# Substitutions in an antibody Fv against a FeoA-like protein

The target is a ferrous iron transporter FeoA-like domain-containing protein from Verrucomicrobiota.

Target sequence: MSPQPDLPTTLRKAQIGENLQLLQLDGEPAFCQRLREMGLCESVCLRKVSDGACLICLVRGVRLALSRRLADKIIVTSHSTNGAV

Starting Fv, numbered sequentially along each chain: VH: EVQLQESGPSLVKPSQTLSLTCSVTGDSVTNDYWSWIRKFPGNKLEYMGYIDYSGGIYYHPSLKSRISITRDTSKNQYYLQLNSVTTEDTATYYCASLQTAVWGAGTTVTVSS VL: DIVLTQSPATLSVTPGDSVSLSCRASQSIRYYLHWYQQKSHESPRLLIKYVHLLESGIPSRFSGSGSGTDFTLSINSVETEDFGMYFCQQDKTKPYTFGGGTKLEIK

Structure prediction before any mutation:
């Protein structure tokens, strides 16, 4: 049985617990730069922890709380375990 | 809202340097990937390169020996220089923001004797 | 360089028709495929990024599918405002390249 294609989605729509890689930040440039300063930069690995009143993600051991509006602007893909590139 | 506008000469002679300016309003030139793209007669598009938020550079390999993309943060502008132009460089030149997907209106440059 | 081959070169349709535009890559580009529209006397407009992600403000009659080397842009019930050029673009492998385009024109 062939693996299904792994298409990018938004962090908002990604599954909780999934290992992800950040592909692209959408939207206002100044806002994207603030996200990068928080560690949410292109190619970084992250895990979606929860999606309640705000979305919690884990980036390099640090928990970040994001609004759902922000999570709609973060494009991610599934990241394979064990040293994906 | 982010807006981009190209400016520069519409006619350049062969062997000269083509110099274009992209004026950015609505945000800082230091916060995005700032691209140059051109469209040749016949509707062929070419991604020429970019300068990113950290000053990182990408150039199309076929242009690498004669292209330069730079920025001036005090004027909120970024620039294209293309040295030693030929008639094959005749095109409409666009500047574009990757993160907002906003493009300038484009400027047509003809390279002719 | 990765060559993106778009077909057909020209597609003549009546408003209300549904159409599909093809983009084929010379080697796998996974999901690094984006679609642009360019109408006469306008700059290109991003429609779809990463195969299937609709850009904000783009009507839902546009959709994209595919992976690897074969990609499709679909327009359900073409409207008069949709006529123009459509380009695919890849950014998996430098140099980044565009397809040759498909002209969507009124029959």
């Amino acid at each position: 049985m062939s693996p299904q294609p792994d298409l990018p989605t938004t962090l908002r729509k990604a599954q909780i617990g999934e290992n992800l890689q950040l592909l692209q930040l959408d939207g206002e440039p100044a806002f994207c730069q603030r996200l990068r300063e928080m560690g949410l930069c292109e190619s970084v690995c992250l895990r979606k922890v929860s999606d309640g009143a705000c979305l919690i993600c884990l980036v390099r051991g640090v928990r970040l709380a994001l609004s759902r509006r922000l999570a709609d602007k973060i494009i991610v893909t599934s990241h394979s375990t064990n040293g994906a590139v | 809202e982010v807006q981009l506008q190209e400016s520069g000469p519409s006619l350049v002679k062969p062997s000269q340097t083509l110099s274009l300016t992209c004026s950015v309003t609505g945000d800082s030139v230091t916060n995005d990937y700032w691209s140059w793209i051109r469209k040749f007669p016949g509707n062929k598009l070419e991604y020429m390169g970019y300068i990113d938020y950290s000053g990182g550079i990408y150039y199309h390999p076929s242009l690498k020996s004669r292209i330069s993309i730079t920025r001036d943060t005090s004027k909120n502008q970024y620039y294209l220089q293309l040295n030693s132009v030929t008639t094959e460089d005749t095109a409409t030149y666009y500047c574009a923001s990757l993160q907002t997907a906003v493009w300038g209106a484009g400027t047509t440059v003809t390279v002719s004797s | 360089d990765i060559v993106l081959t778009q077909s057909p070169a020209t597609l003549s349709v009546t408003p209300g028709d549904s159409v599909s535009l093809s983009c084929r890559a010379s080697q796998s580009i996974r999901y690094y495929l984006h679609w642009y529209q360019q109408k006469s006397h306008e700059s290109p407009r991003l429609l779809i990024k990463y195969v299937h992600l609709l850009e904000s403000g783009i009507p839902s009659r546009f959709s994209g599918s595919g992976s690897g080397t074969d990609f499709t842009l679909s327009i359900n019930s073409v409207e008069t405002e949709d006529f123009g050029m459509y380009f695919c673009q890849q950014d998996k492998t430098k140099p980044y390249t565009f397809g040759g385009g498909t002209k969507l024109e009124i029959k």

Every structure and every effect on binding described here is a computational prediction, not a measurement.

Step 1. The first substitutions are VL K49T/Y50L/L53D. In the starting design, our baseline, VL K49 forms a salt bridge with target D26, VL Y50 hydrogen-bonds to target Q24 amid P8, L23 and I75, and VL L53 touches target P8, T9 and I75. With these changes, modeled binding drops sharply. No reliable pose emerges, but losing a charge pair and an aromatic ring while putting a carboxylate beside nonpolar groups is plausibly too costly.

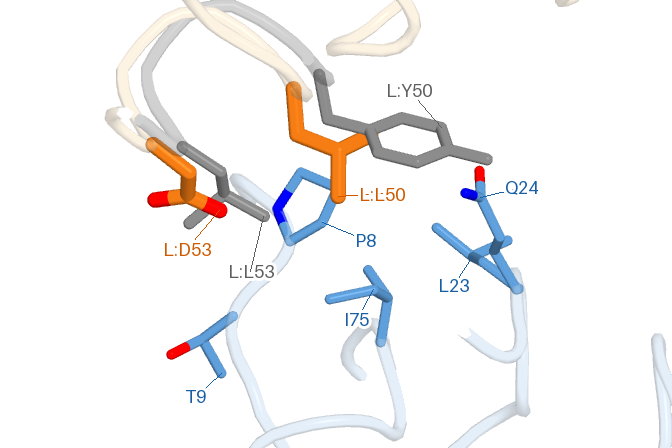
VL Y50L/L53D laid onto the baseline pose by target P8, T9, L23, Q24 and I75, with old side chains gray, new ones orange and target residues blue. Throughout, dashed lines are the polar contacts of just the one model drawn; a bond that most other predictions lack is treated as absent in the text.

Step 2. VH D27K comes with VL L53T. VH D27 lies against target P29 and A30, hydrogen-bonding to the A30 backbone near the like-charged E28, while VL L53 covers target P8, T9 and I75. When the pair is modeled, the complex is greatly destabilized. The Fv cannot be placed with confidence. Lysine might seem to suit target E28, but it cannot accept a hydrogen bond as aspartate does, and threonine offers less nonpolar surface than leucine. Either loss could matter.

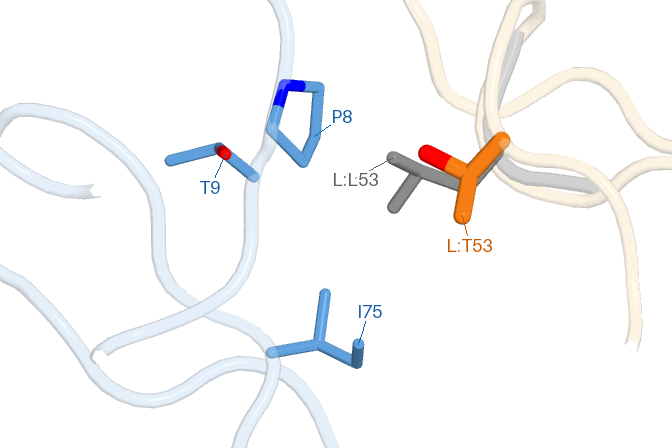
VL L53T laid onto the baseline pose beside target P8, T9 and I75.

Step 3. VH D32G/Y33E replaces residues that touch target P29 and E42, respectively. This binder is a predicted hit comparable to the baseline, which stays. Neither new residue keeps a steady contact, and VH Y53 and Q99 both let go of target R36. The two original side chains therefore seem dispensable, at least when replaced together.

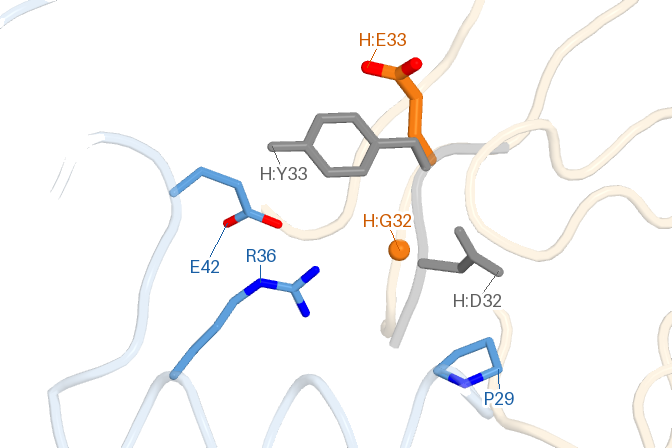
VH D32G/Y33E with target P29, R36 and E42.

Step 4. VH Y33L is paired with VL Y31D. VH Y33 touches target E42, and VL Y31 rests on target P8, L23 and T77, hydrogen-bonding to the last. After these substitutions, the binder is expected to hold the target far more loosely than the baseline does. There is no dependable pose to inspect, though a short, charged aspartate is probably a poor partner for proline and leucine.

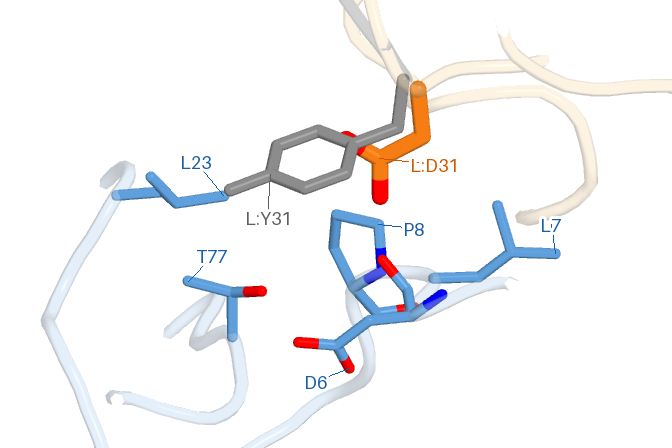
VL Y31D laid onto the baseline pose near target P8, L23 and T77.

Step 5. VH Y33S alone removes the ring that touches target E42. Incorporating it is predicted to boost affinity, and it enters the baseline. Serine makes no steady contact itself, but VH Q99 gains a hydrogen bond to the target L25 backbone and a contact with P29, and VL Y32 now meets target L23. The small side chain may let the Fv settle differently, so that the benefit appears elsewhere.

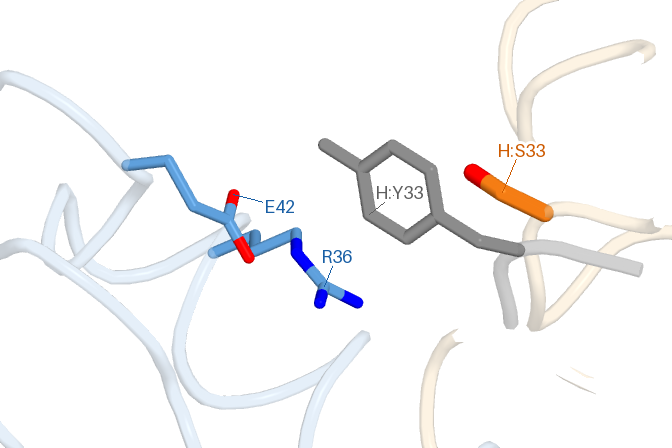
VH Y33S with target R36 and E42.

Step 6. VH D32Y puts a large ring where aspartate touches target P29. It renders the binder much less potent in the prediction. Tyrosine still touches that proline, but VH V2 no longer does, and VH D27 loses its packing and backbone hydrogen bond with target A30. The added bulk probably pushes its neighbors off the start of this target helix.

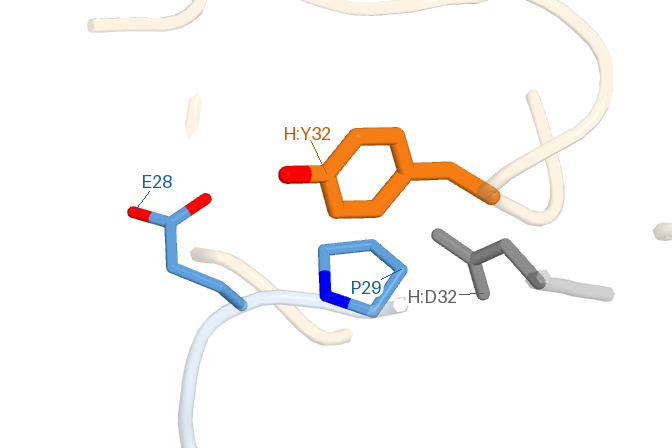
VH D32Y with target E28 and P29.

Step 7. VH Y53H and VL Y31H exchange two tyrosines for histidines. In the current baseline, the first touches target Q33 and the second target P8 and L23. With both tried together, computed binding falls steeply. VH H53 only grazes target Q33, which VH N31 also loses. VL H31 hydrogen-bonds to the target D6 backbone and touches P8 and T77, but leaves L23. The new hydrogen bond apparently cannot repay the lost packing.

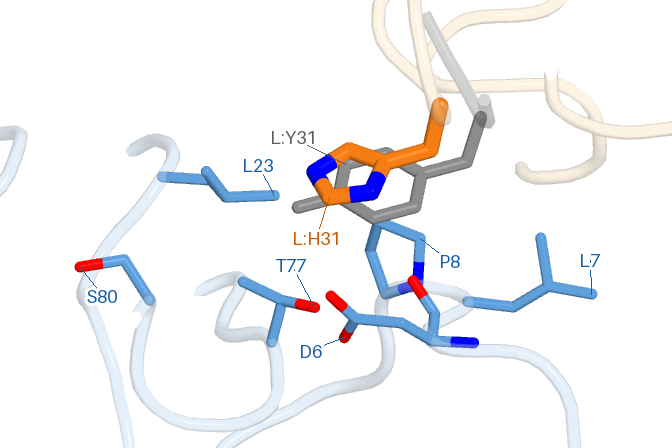
VL Y31H with target D6, P8, L23 and T77.

Step 8. VH Y53M joins VL K49R/Y50F. The old residues supply, in order, a contact with target Q33, the salt bridge to D26, and ring packing with a hydrogen bond to Q24. The modeled complex is strongly destabilized. VH M53 has no steady contact. VL R49 keeps the salt bridge and bonds to target Q24 but leaves I75, while VL F50 keeps its packing without the hydrogen bond. VH Q99 also loses target L25 and P29, suggesting that even mild-looking swaps can together shift the fit.

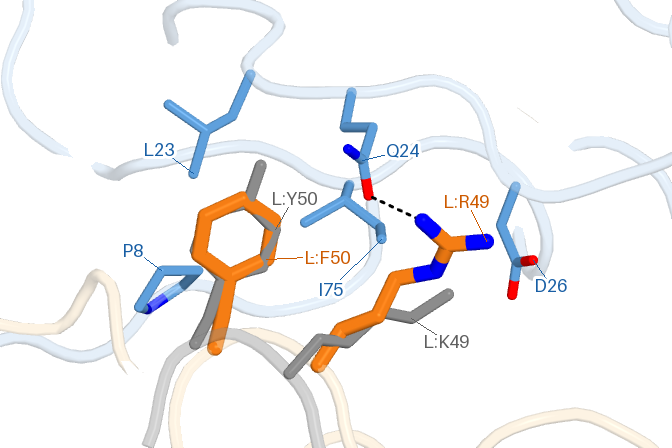
VL K49R/Y50F with target P8, L23, Q24, D26 and I75.

Step 9. VL Y32N replaces a ring that leans on target L23. This binder is a far weaker predicted hit than the baseline. It has no convincing pose, and because the substitution stands alone, the loss belongs to this position. Asparagine is probably too short and polar to cover the leucine.

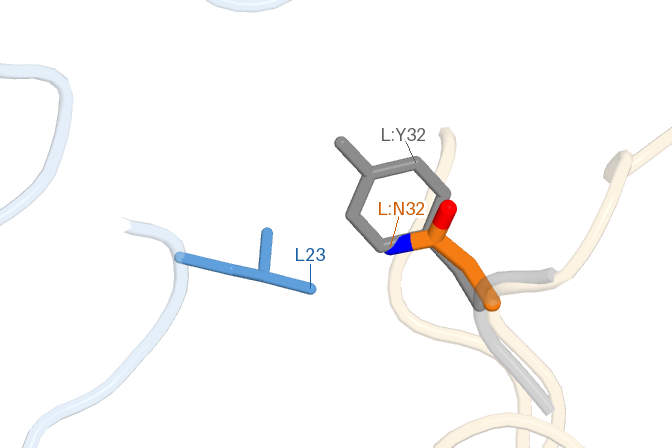
VL Y32N laid onto the baseline pose beside target L23.

Step 10. VH N31L/Y53R is combined with VL Y31F. VH N31 touches target P29, A30 and Q33, VH Y53 touches target Q33, and VL Y31 covers target P8 and L23. Afterward, the binder is predicted to hold on more tightly, and all three enter the baseline. VH L31 keeps the same partners, and VL F31 adds target T77. VH R53 forms a salt bridge with target E42 and lies against R36 despite their like charges. The bridge and the extra ring packing are both plausible contributors, but this step cannot separate them.

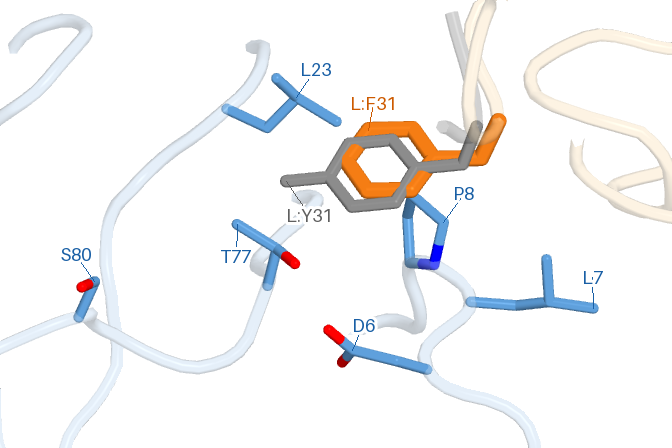
VL Y31F with target P8, L23 and T77.

Step 11. VH L31M/D32Q comes with VL Y50I. VH L31 sits on target P29, A30 and Q33, VH D32 now just brushes target P29, and VL Y50 engages target P8, L23, Q24 and I75. Incorporating the set is expected to reduce affinity greatly. The Fv docks differently: VL I50 keeps only target P8, and VH M31 and Q32 merely graze target N82 and D6. Losing the tyrosine ring may have removed an anchor.

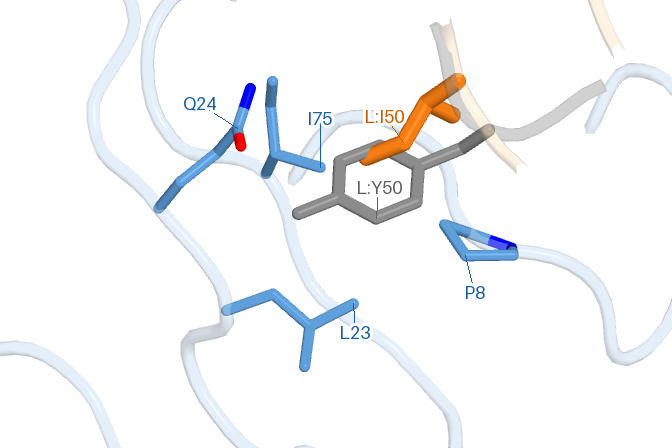
VL Y50I with target P8, L23, Q24 and I75.

Step 12. VH L31N/L98I restores asparagine where leucine touches target P29, A30 and Q33, and alters a CDR-H3 residue with no steady target contact. The pair renders the binder more potent, per the model, and is carried forward. VH N31 has the same partners, and VH I98 still has none. VH R53 gains a hydrogen bond to target Q33, and VH D27 again lies near target E28. Isoleucine may adjust the loop from within, or asparagine may suit its site better; the contacts do not settle which.

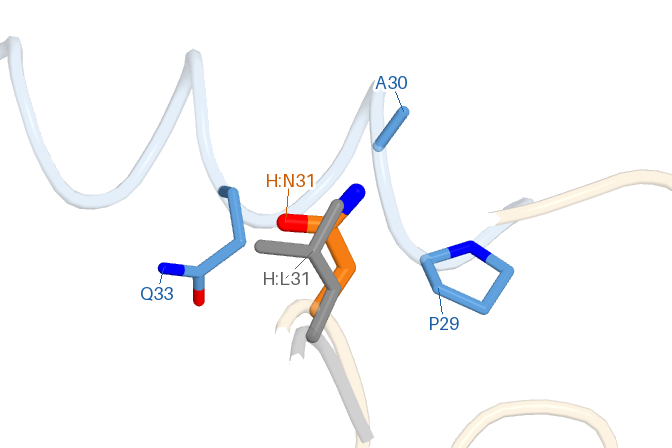
VH L31N with target P29, A30 and Q33.

Step 13. VH R53Q accompanies VL Y32H/Y50H. The arginine engages target Q33, R36 and E42. Both tyrosines touch target L23, and VL Y50 also reaches target P8, Q24 and I75. When these are tried, predicted binding drops a long way. No trustworthy pose results. Glutamine cannot form a salt bridge, and the smaller, more polar histidines probably cover the nonpolar patch poorly.

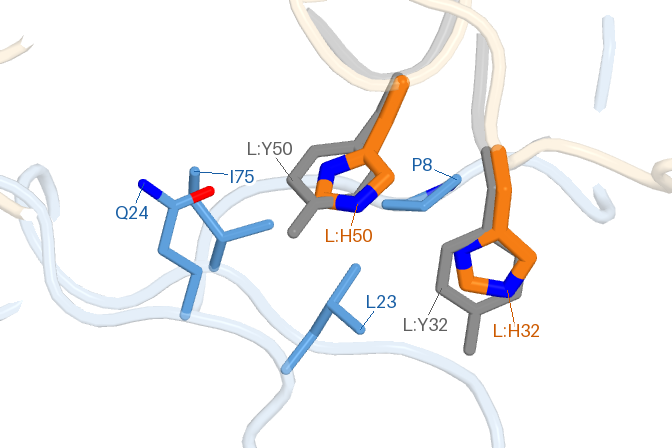
VL Y32H/Y50H laid onto the baseline pose by target P8, L23, Q24 and I75.

Step 14. VH N31V/R53N is combined with VL Y50R. The two VH residues span target P29, A30, Q33, R36 and E42, while VL Y50 lies on target P8, L23, Q24 and I75. When the set is modeled, the complex is severely destabilized. Its geometry is uncertain, but likely costs include the lost salt bridge and a charge placed against nonpolar side chains.

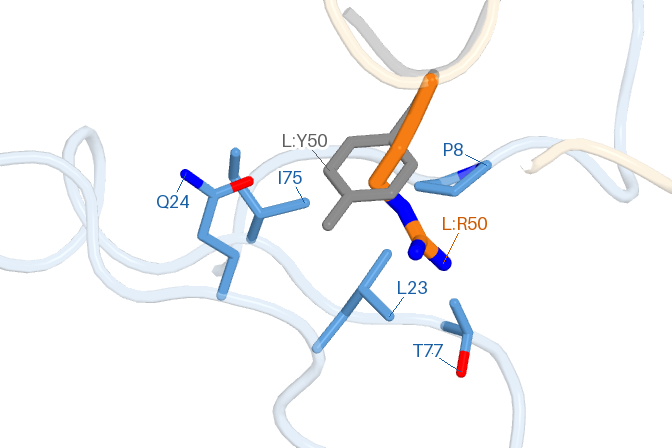
VL Y50R laid onto the baseline pose by target P8, L23, Q24, I75 and T77.

Step 15. VH R53G removes the side chain that hydrogen-bonds to target Q33, lies along R36 and pairs with E42. The result is a weaker predicted hit than the baseline. Glycine makes no lasting contact. This single substitution suggests that arginine is a net benefit despite the nearby positive charge, although glycine may also loosen the loop.

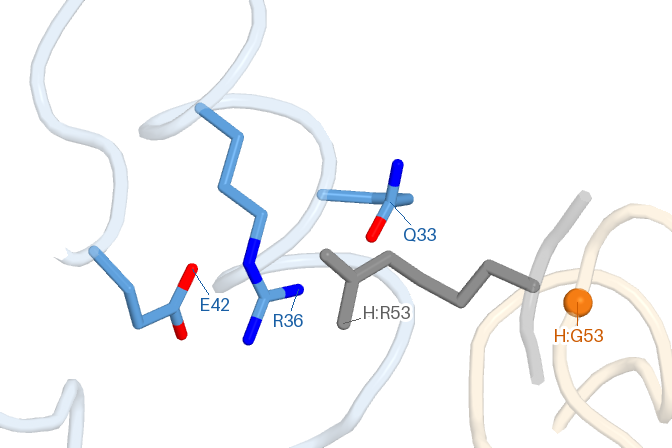
VH R53G with target Q33, R36 and E42.

Step 16. VH Q99A joins VL F31L/V51Y. VH Q99 hydrogen-bonds to target R36 and the L25 backbone and touches P29 and C32. VL F31 covers target P8, L23 and T77, and VL V51 touches target L7. After the changes, the binder's computed hold is far looser than the baseline's. No clear pose is found. Lost hydrogen bonds, a lost ring and crowding near target L7 could each contribute.

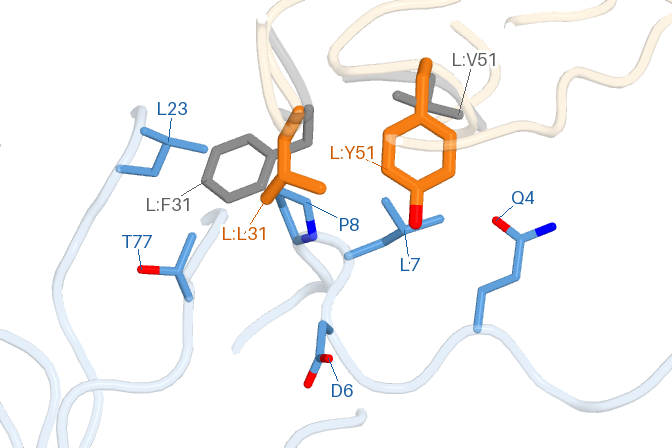
VL F31L/V51Y laid onto the baseline pose near target L7, P8, L23 and T77.

Step 17. VH N31S/R53Y shortens the residue on target P29, A30 and Q33, and returns tyrosine to the site facing target Q33, R36 and E42. Incorporating both is predicted to reduce affinity sharply. VH S31 reaches only target P29. VH Y53 touches target Q33 and R36 without the arginine's polar bonds, and VH V2 and D27 lose their hydrogen bonds to target E28 and A30. The grip seems to slacken along the target helix.

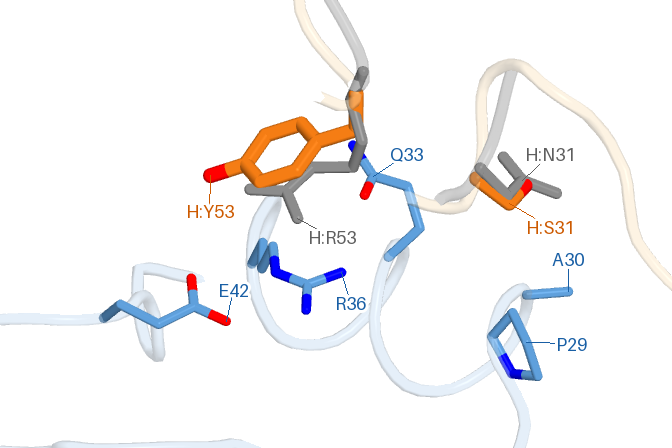
VH N31S/R53Y with target P29, A30, Q33, R36 and E42.

Step 18. VH D32V is paired with VL F31Y. The aspartate touches target P29, and the phenylalanine target P8, L23 and T77. The pair renders the binder less potent in the model. VH V32 keeps its contact, but VL Y31 loses target T77, VH D27 and N31 stop packing against target A30, and VH V2 loses its bond to target E28. Branched valine may disturb CDR-H1, or the restored hydroxyl may shift the VL ring.

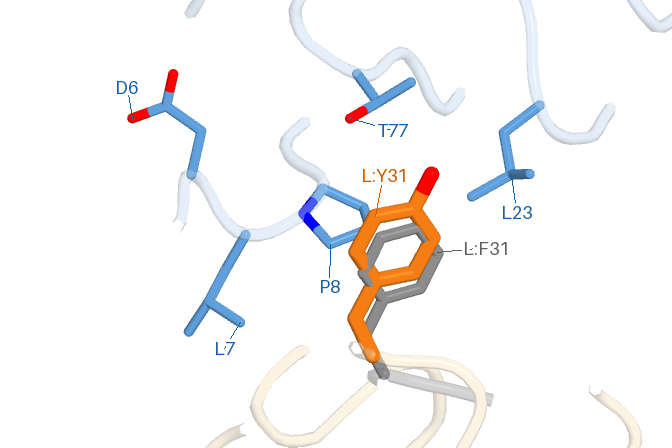
VL F31Y with target P8, L23 and T77.

The best design overall is the baseline from step 12, carrying VH Y33S/Y53R/L98I and VL Y31F. It is predicted to bind far better than the start, with a confidently modeled interface.

Final sequence: VH: EVQLQESGPSLVKPSQTLSLTCSVTGDSVTNDSWSWIRKFPGNKLEYMGYIDRSGGIYYHPSLKSRISITRDTSKNQYYLQLNSVTTEDTATYYCASIQTAVWGAGTTVTVSS VL: DIVLTQSPATLSVTPGDSVSLSCRASQSIRFYLHWYQQKSHESPRLLIKYVHLLESGIPSRFSGSGSGTDFTLSINSVETEDFGMYFCQQDKTKPYTFGGGTKLEIK

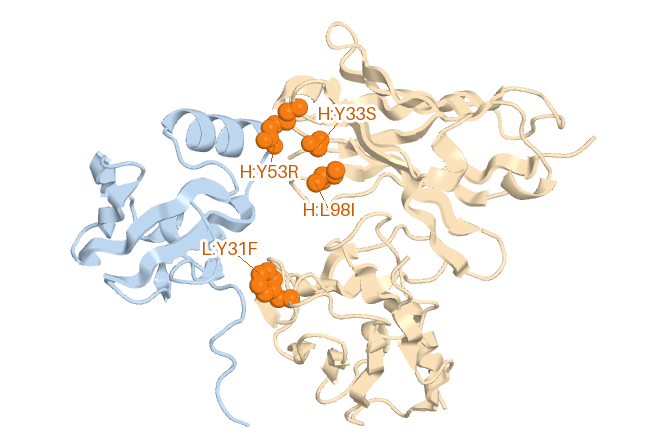
The whole final complex, with the target pale blue, the binder pale orange and side chains that differ from the start as orange spheres.

On the VL side, the predictions favor aromatic cover for the largely nonpolar patch of target P8, L23, I75 and T77: phenylalanine at VL 31 and tyrosine at VL 32 and 50. Around these rings, they favor keeping VL K49 paired with target D26 and VL L53 against target P8 and I75. Every variant with a smaller or charged residue at one of the ring positions fares much worse, as does every variant lacking VL Y50, though only VL Y32 is tested alone.

On the VH side, they favor long polar side chains that both pack and bond: VH R53 reaching target Q33, R36 and E42, and VH Q99 linking target R36 and the L25 backbone. Compact VH D27, N31 and D32 fit around target P29 and A30, and a bulky ring at VH 32 is best avoided. Positions without steady contacts count too: serine is preferred to tyrosine at VH 33, and isoleucine at VH 98 belongs to a favored pair, although its own share is unknown.